# Mutating an antibody Fv against a globin

The target is a globin, a member of a family of largely helical proteins, and the sequence used here may represent just one domain.

Target sequence: MQETLYERLGGIFAIAAIVNHFSDALITNPVVGQHSANKALADWHNNSLANLPGLKWMRTLWVASITGGPYTYVGTKPDASPLGLQNAHARFKITSEEFDAVADELLKTLKIGKVGDKEIQEVMGAFAAHKNEVIAGSKI

The binding site spans helical surfaces near the start of the chain, together with a later helix and the loop that follows it. The binder is an antibody Fv, made of heavy and light variable domains.

Starting design: VH: QVQLQESGAGLVKPSETLSLTCGVAGGSIRGYSSSWIRQPPGKGLEWIGEISIIGRINYNPSLKSRVTISVDTSKSQFSLKLSSVTAADTAVYYCARDGPQYRNRGSLLYWGQGTLVTVSS VL: DIQMTQSPSILSASVGDRVTITCRASQSISKMLAWYQQKPGKAPTLVIYDATNLQSGVPSRFSGTESGTEFTLTISSLQPDDFATYYCQQTLSTHSTFGQGTKLEIK

This is the structural model for those sequences.
């Protein structure tokens, strides 16, 4: 029986470590962090960091769920998708360029964690599959 | 303050197993990268291996057949075993851990003071 | 495997000199490179992380640069405390590697 991606990543503790490192790196990311040209992102990263522990929790559950782990993620802002990613990101008006900067930060975090190349490809593919949902607010 | 300290026997006979433990005080092992590095007297640093932030263990290929790194997160310890040692394995052995998640991640910020292990009959 | 070639092996300099130490990677490592300072009988200490970022508490006379696969550590005005051995480390691959070191000696 083949292991799930969740198991190949090392389960919840490994996923939480990845999410923690990834989330912290985003704070200072020049495209989406504290100095972002996107004022909603910059404002959040400068003024809403009290909410970061909760966001790390939500991201950890999200990753654990979509990688086949024994967790269920229910978005706090449900929409046509049970993950609620469009509603969660709508007010930020995330652009394609901003999404790609987040993807690059995730890739770097996975490399720092020495995640295997096969698992990196699977994680990055799953992340990319949600791109249109995340950038939907900027297409108005 | 995160502090690392190596412990183990300083003298090992040829063909036996070198065994070291690194204790981590004032911080955590879980979610950090932990490494073993050695330095033969008068020579450069040689990376032995690591436990990555996700718990994967990677080894220097030249040592892989003889080295085992393990972790006990409940004791805040990680360990090195190097089997079938020879005089060439005489070195100062360091343990190290990476830094805070968002600034110097992936780089070895905290180091133990090092312990000399001599391989001699 | 990624080889890190560090030059020079020994560098003699005087207090006040500007010195530059170079590491070349055998392939792209992005910015996943660190610089360490080591004094005799002591453990290494982190100077630069991610190729260009100065570690907290390290004097501003230290700086790092990167261009392709070439990385430099520069000390703009050498102080007595800076005489030490310096190592680079690539942290990209599952086999992390150090350069062979540069001993910075008083002239």
């Amino acid at each position: 029986m083949q292991e799930t991606l969740y198991e190949r990543l090392g389960g919840i503790f490994a996923i939480a470590a990845i999410v923690n490192h990834f989330s912290d790196a985003l704070i200072t990311n020049p495209v989406v962090g504290q100095h972002s040209a996107n004022k909603a992102l910059a404002d959040w990263h400068n003024n809403s960091l009290a909410n970061l522990p909760g966001l790390k929790w939500m991201r950890t559950l999200w990753v654990a769920s979509i990688t086949g782990g024994p967790y269920t993620y229910v978005g706090t802002k449900p929409d046509a998708s049970p993950l609620g990613l469009q509603n969660a990101h709508a007010r930020f008006k995330i652009t394609s360029e901003e999404f790609d900067a987040v993807a690059d930060e995730l890739l770097k975090t996975l490399k720092i964690g020495k995640v295997g190349d096969k698992e990196i490809q699977e994680v990055m593919g799953a992340f990319a599959a949600h791109k249109n949902e995340v950038i939907a607010g900027s297409k108005i | 303050q995160v502090q690392l300290q190596e412990s183990g026997a300083g003298l090992v006979k040829p063909s036996e197993t070198l065994s070291l433990t690194c204790g981590v005080a004032g911080g955590s092992i879980r979610g950090y990268s932990s490494s073993w590095i050695r330095q033969p007297p008068g020579k450069g640093l040689e990376w032995i291996g690591e436990i990555s932030i996700i718990g994967r263990i990677n080894y220097n290929p030249s040592l892989k057949s003889r080295v085992t790194i393990s972790v006990d997160t409940s004791k805040s310890q990680f360990s090195l075993k190097l089997s079938s040692v020879t005089a060439a394995d005489t070195a100062v052995y360091y343990c190290a851990r990476d830094g805070p998640q968002y600034r110097n991640r992936g780089s070895l910020l905290y180091w133990g003071q090092g312990t000399l292990v001599t391989v001699s009959s | 495997d990624i080889q890190m070639t560090q030059s020079p092996s020994i560098l003699s300099a005087s207090v006040g000199d500007r010195v530059t130490i170079t590491c070349r990677a055998s392939q792209s490592i992005s910015k996943m490179l660190a610089w360490y300072q080591q004094k005799p009988g002591k453990a290494p200490t982190l100077v630069i992380y991610d190729a260009t970022n100065l570690q907290s508490g390290v004097p501003s006379r230290f700086s790092g640069t990167e261009s392709g696969t070439e990385f430099t550590l520069t000390i703009s005005s050498l102080q007595p405390d800076d005489f030490a051995t310096y190592y680079c480390q690539q942290t990209l691959s599952t086999h992390s590697t150090f350069g062979q070191g540069t001993k910075l000696e008083i002239k």

Residues are numbered sequentially along each chain, without an antibody numbering scheme. Binder residues are marked heavy or light, and all others belong to the target. The site offers nonpolar side chains such as Ile18 and Ile112, the ring of His21, and charged groups including Glu105, Lys108 and Lys114.

Nothing here is measured in an experiment: all structures and binding effects are computational predictions. Each variant adds one mutation to the working design, the best design so far, and is compared with it.

1. Heavy glycine 106, which only grazes Ile112 from CDR-H3, is mutated to valine. The calculation strongly disfavors this variant, and glycine stays. No reliable bound arrangement emerges, so contacts cannot explain the result. Valine may crowd the loop or prevent a backbone shape that glycine allows.

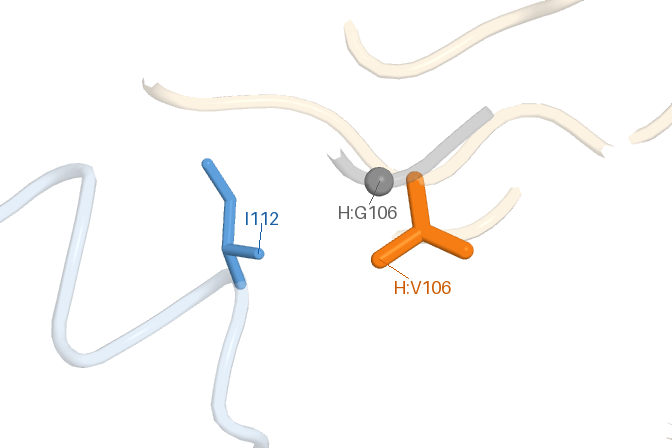
Heavy glycine 106 to valine is shown beside Ile112, with the old residue in gray, the new one in orange and the target in blue. In every panel, a dashed line is a polar contact in that particular model; the text goes by what most predictions agree on, which may be fewer bonds.

2. Light threonine 91 to phenylalanine replaces a CDR-L3 residue in marginal contact with Lys114. The mutation is expected to enhance affinity and enters the working design. The ring also does little more than brush Lys114, and light Ser93 loses its backbone hydrogen bond to that residue. These contacts do not explain the gain, though the larger side chain might help support the loop.

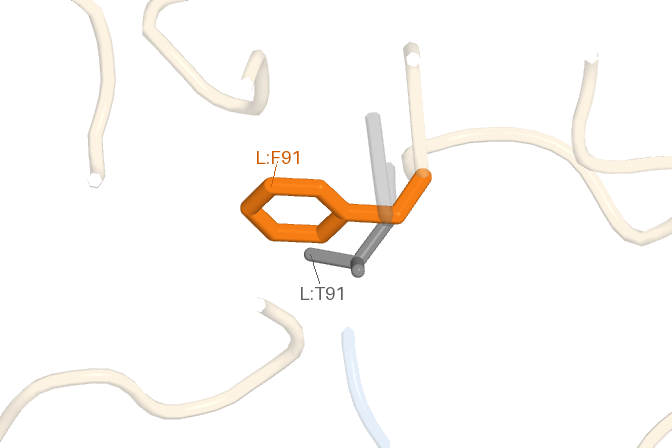
Light threonine 91 to phenylalanine is shown with no target residue near enough to draw.

3. In CDR-H3, heavy glutamine 101 rests against His21 and is changed to asparagine. This is predicted to destabilize the complex severely, so glutamine is retained. The variant cannot be placed on the target with confidence. Since both side chains end in an amide, the extra reach of glutamine may be what matters.

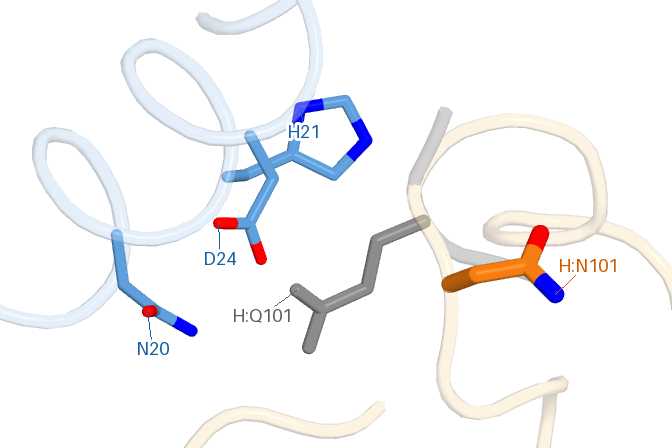
Heavy glutamine 101 to asparagine appears with Asn20, His21 and Asp24.

4. Heavy isoleucine 54 to arginine alters a CDR-H2 residue lying against Ala14, Ile18 and Gly113. The variant is expected to reduce affinity greatly and is set aside. Its binding geometry is uncertain, but a long, charged side chain is plausibly a poor match for this nonpolar patch.

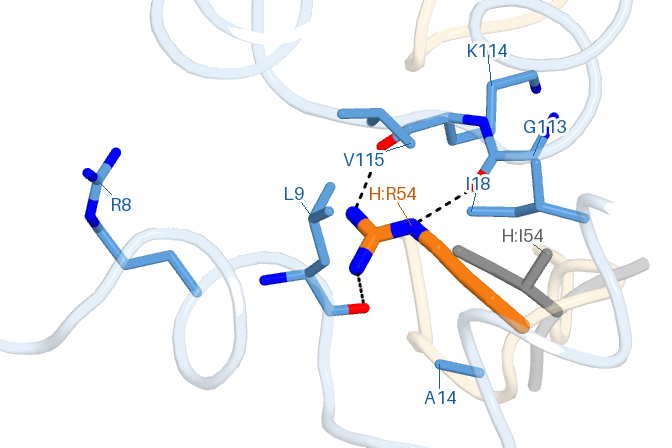
Heavy isoleucine 54 to arginine is seen among target residues including Ala14, Ile18 and Gly113.

5. Heavy asparagine 58, a CDR-H2 residue that scarcely reaches Lys114, is mutated to threonine. The calculation favors the change, and it is carried forward. Threonine packs against Lys114, perhaps because its branched shape suits the hydrocarbon stem of the lysine. Elsewhere, heavy Arg105 gains a hydrogen bond to the Glu105 backbone, and both it and light Met32 now touch Lys108. Heavy Arg56 loses a hydrogen bond to the Lys114 backbone and light Met32 leaves Ile112, so the benefit may reflect several adjustments.

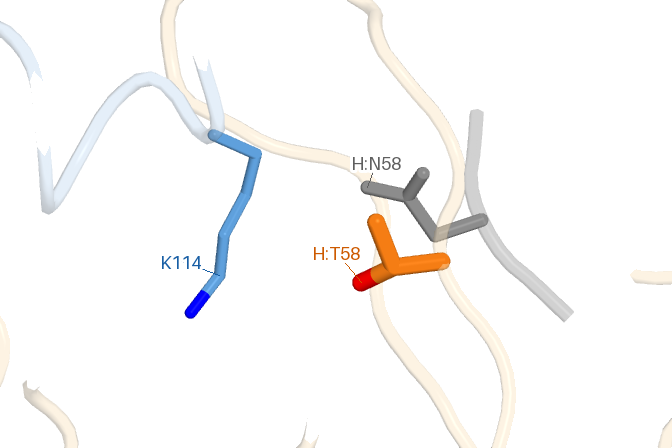
Heavy asparagine 58 to threonine is drawn next to Lys114.

6. Heavy glutamate 50 to phenylalanine replaces a CDR-H2 side chain that lies against Lys114 and forms a salt bridge with it. The mutation is predicted to destabilize the complex markedly and is dropped. The ring still touches Lys114, and light Phe91 gains a backbone hydrogen bond to it, but the salt bridge is gone. Heavy Ile53, Ile54 and Thr58 also lose some packing. Leaving the lysine without its negative partner is probably the main cost.

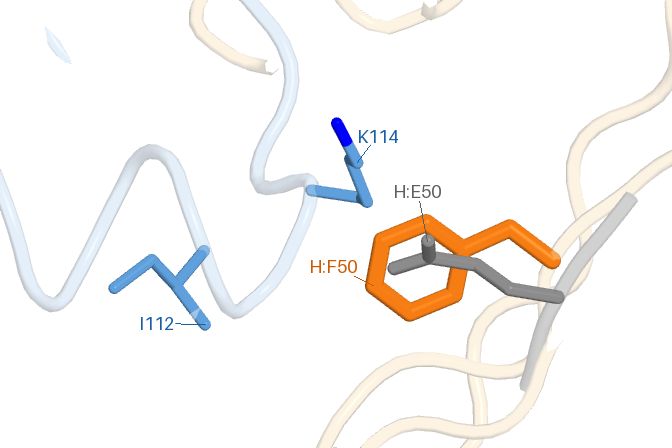
Heavy glutamate 50 to phenylalanine is shown with Ile112 and Lys114.

7. Heavy arginine 56, which donates a hydrogen bond from CDR-H2 to the backbone of Arg8, is mutated to tyrosine. This is expected to reduce affinity, and the working design keeps arginine. Tyrosine bonds to the Leu9 backbone instead and lies against Lys114 and Val115. The contacts offer no clear reason for the loss, although a rigid ring may be awkward to accommodate here.

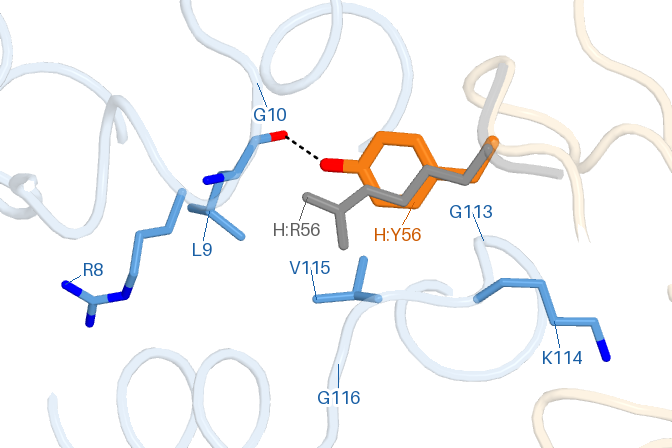
Heavy arginine 56 to tyrosine appears with neighbors including Arg8, Leu9, Lys114 and Val115.

8. Heavy arginine 105 is changed to methionine in CDR-H3. The arginine forms a salt bridge with Glu105 and hydrogen bonds to its backbone and to Thr109. It also lies along Thr109, Ile112 and the similarly charged Lys108. The variant is heavily disfavored by the calculation and is not kept. Methionine touches His21 and Ile112, while heavy Ile53 loses contact with Ile112. Losing the polar network apparently outweighs any relief from charge repulsion.

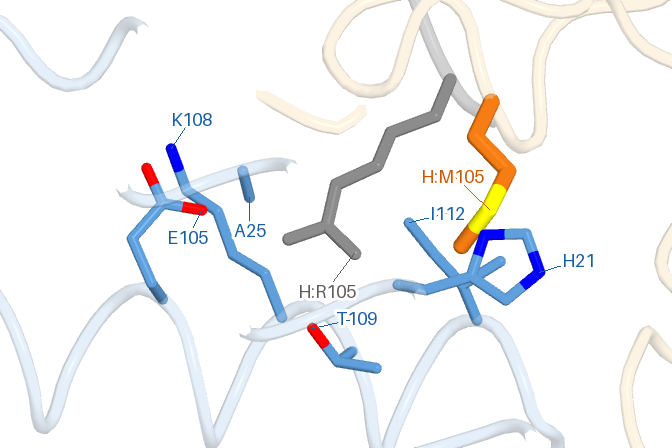
Heavy arginine 105 to methionine is shown near His21, Glu105, Lys108, Thr109 and Ile112.

9. Heavy isoleucine 53 to phenylalanine changes a CDR-H2 residue in contact with His21, Ile112 and Gly113. The mutation is expected to enhance affinity substantially, and this variant becomes the working design. The ring keeps those partners and adds Ala17 and Ile18, suggesting that it fills the space between the helices more completely. Light Phe91 also comes to rest on Ile112, and light Thr94 gains a backbone hydrogen bond to Lys114.

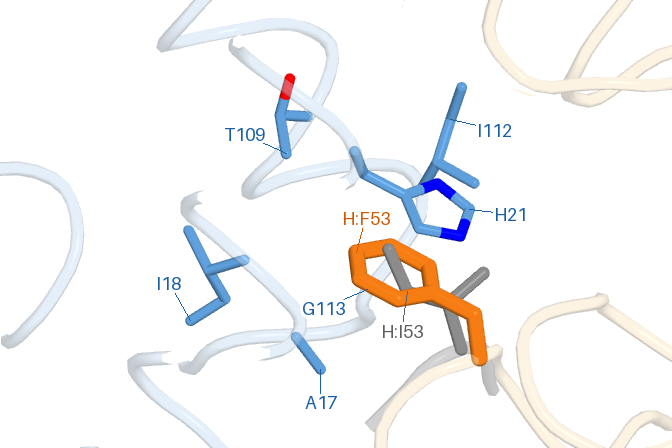
Heavy isoleucine 53 to phenylalanine is drawn with Ala17, Ile18, His21, Thr109, Ile112 and Gly113.

10. Heavy tyrosine 102, whose backbone forms a hydrogen bond from CDR-H3 to Thr28, is mutated to arginine. Predicted affinity is about the same, so tyrosine remains. Arginine preserves the bond and adds packing with Asp24 and Ile27, while light Thr94 loses its bond to Lys114. The tolerance may arise because a backbone interaction does not need a particular side chain.

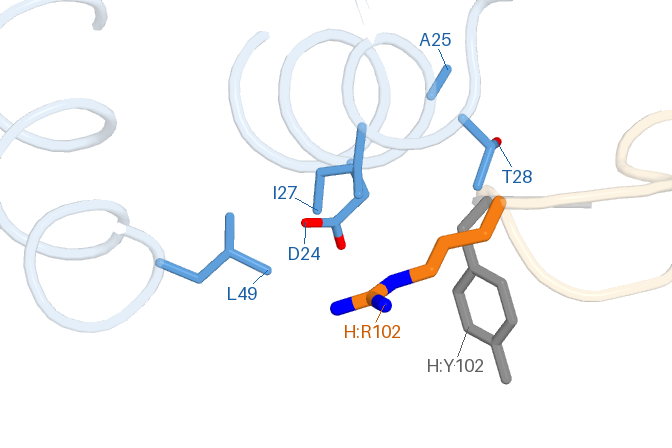
Heavy tyrosine 102 to arginine is seen with nearby residues including Asp24, Ile27 and Thr28.

11. Heavy arginine 103 to tyrosine alters the next CDR-H3 residue, which only skims Thr28. The calculation shows no clear preference, and the working design is unchanged. Tyrosine finds no lasting target contact, suggesting that this position lies at the margin of the interface.

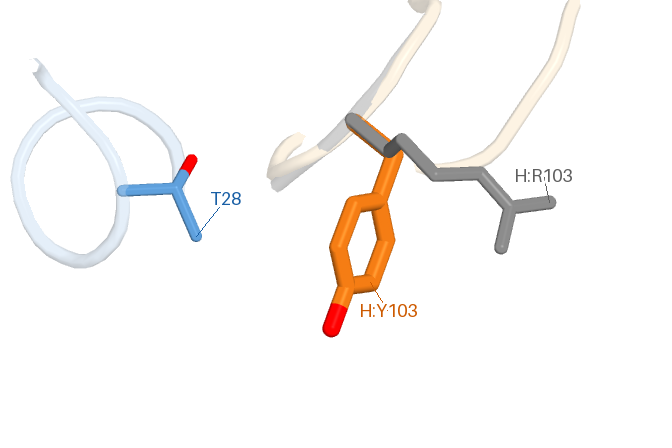
Heavy arginine 103 to tyrosine is shown alongside Thr28.

12. Heavy arginine 56 is mutated to asparagine. In the current working design, the arginine bonds to the backbones of Arg8 and Leu9 and leans on Lys114. The complex is predicted to be about equally stable, and arginine is kept. Asparagine still touches Lys114 and bonds to the backbones of Gly113 and Lys114, although light Thr94 loses its bond to Lys114. One set of hydrogen bonds seems able to replace another when the side chain is less bulky than tyrosine.

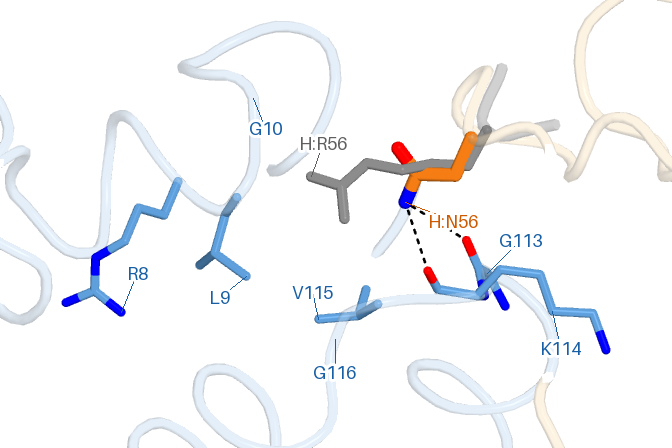
Heavy arginine 56 to asparagine appears among residues including Arg8, Leu9, Gly113 and Lys114.

13. Heavy arginine 103, with its faint contact to Thr28, is changed to lysine. This is expected to leave affinity essentially unchanged and is not adopted. Lysine makes no persistent target contact, and the bond from light Thr94 to Lys114 is lost. Together with the tyrosine variant, this suggests that neither charge nor shape matters much here.

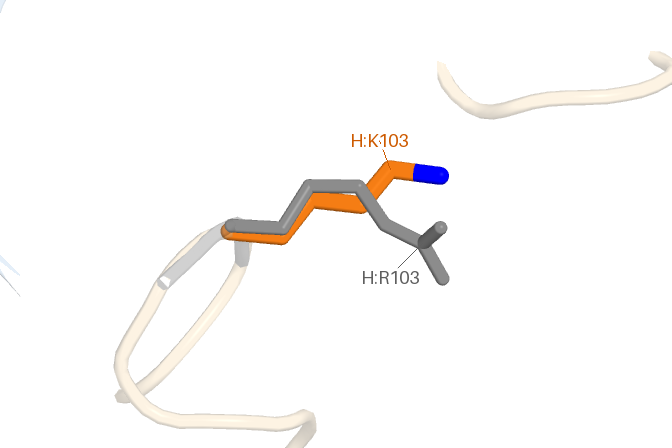
Heavy arginine 103 to lysine is pictured without target residues, as none is close enough.

14. Heavy serine 52 to histidine replaces a CDR-H2 residue that sits against Gly113 and Lys114 and hydrogen bonds to the Gly113 backbone. The mutation is predicted to destabilize the complex greatly, so serine stays. Histidine retains only the Lys114 contact, and heavy Glu50 loses both its packing and its salt bridge with that lysine. Heavy Arg56 trades its bond to Leu9 for one to Lys114, and light Phe91 also bonds to Lys114. The ring probably disturbs the close fit around this target loop.

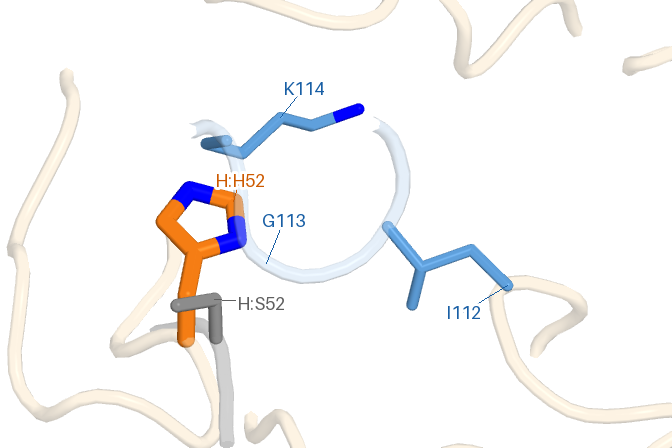
Heavy serine 52 to histidine is drawn with Ile112, Gly113 and Lys114.

15. Heavy serine 52, bonded to Gly113 and touching Lys114 as before, is now mutated to tyrosine. The calculation disfavors the variant, and it is set aside. Tyrosine packs against both residues, but the Gly113 hydrogen bond, the heavy Glu50 salt bridge and the bond from heavy Arg56 to Arg8 disappear. New Lys114 contacts from heavy Arg56, light Phe91 and light Thr94 apparently fail to compensate. Both rings break the same salt bridge, which suggests that a small residue here lets its neighbor reach the target.

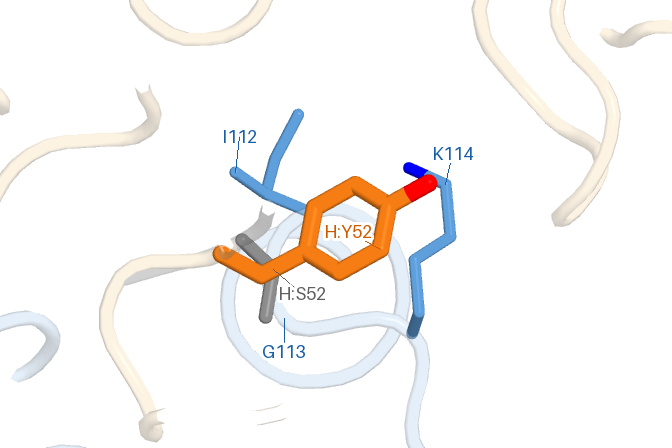
Heavy serine 52 to tyrosine is shown beside Ile112, Gly113 and Lys114.

16. Heavy phenylalanine 53 to arginine replaces the ring contacting Ala17, Ile18, His21, Ile112 and Gly113. This is expected to reduce affinity sharply, and phenylalanine is retained. Arginine keeps only His21 and Ile112. Although other heavy residues gain some packing, heavy Gly31 and heavy Gln101 lose their contacts with His21, and heavy Tyr102 loses its bond to Thr28. A charge in this largely nonpolar space probably unsettles the neighboring loops.

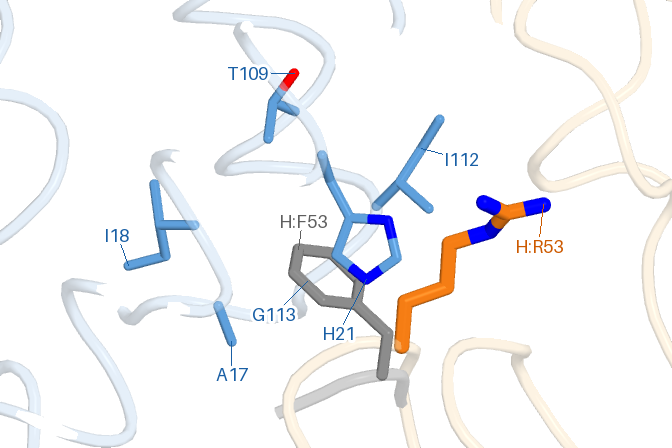
Heavy phenylalanine 53 to arginine appears with Ala17, Ile18, His21, Thr109, Ile112 and Gly113.

The best design of the series combines light threonine 91 to phenylalanine, heavy asparagine 58 to threonine and heavy isoleucine 53 to phenylalanine. The calculation strongly favors it over the starting design, and its interface is predicted with confidence.

Final design: VH: QVQLQESGAGLVKPSETLSLTCGVAGGSIRGYSSSWIRQPPGKGLEWIGEISFIGRITYNPSLKSRVTISVDTSKSQFSLKLSSVTAADTAVYYCARDGPQYRNRGSLLYWGQGTLVTVSS VL: DIQMTQSPSILSASVGDRVTITCRASQSISKMLAWYQQKPGKAPTLVIYDATNLQSGVPSRFSGTESGTEFTLTISSLQPDDFATYYCQQFLSTHSTFGQGTKLEIK

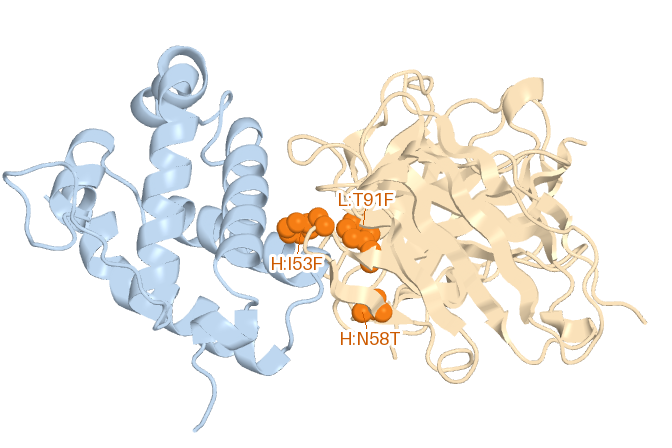
The whole final complex is shown with the target in pale blue, the binder in pale orange and the side chains that differ from the start as orange spheres.

Against this globin, the predictions favor nonpolar packing around Ala17, Ile18 and Ile112, supplied by an aromatic ring at heavy 53 and isoleucine at heavy 54. Around Lys114, they favor a negative charge at heavy 50, a small hydrogen-bonding residue at heavy 52 and threonine at heavy 58. Phenylalanine is preferred to threonine at light 91, for less clear reasons. In CDR-H3, the preferred residues are heavy Gln101 against His21, heavy Arg105 bonded to Glu105 and Thr109, and glycine at heavy 106.

Heavy 102 and 103 tolerate the replacements tried, and heavy 56 accepts arginine or asparagine as a partner for the target backbone. The predictions argue against arginine at heavy 53 or 54, rings at heavy 50, 52 or 56, a shorter side chain at heavy 101 and added bulk at heavy 106. They also strongly disfavor trading the salt bridge to either Glu105 or Lys114 for nonpolar contact alone.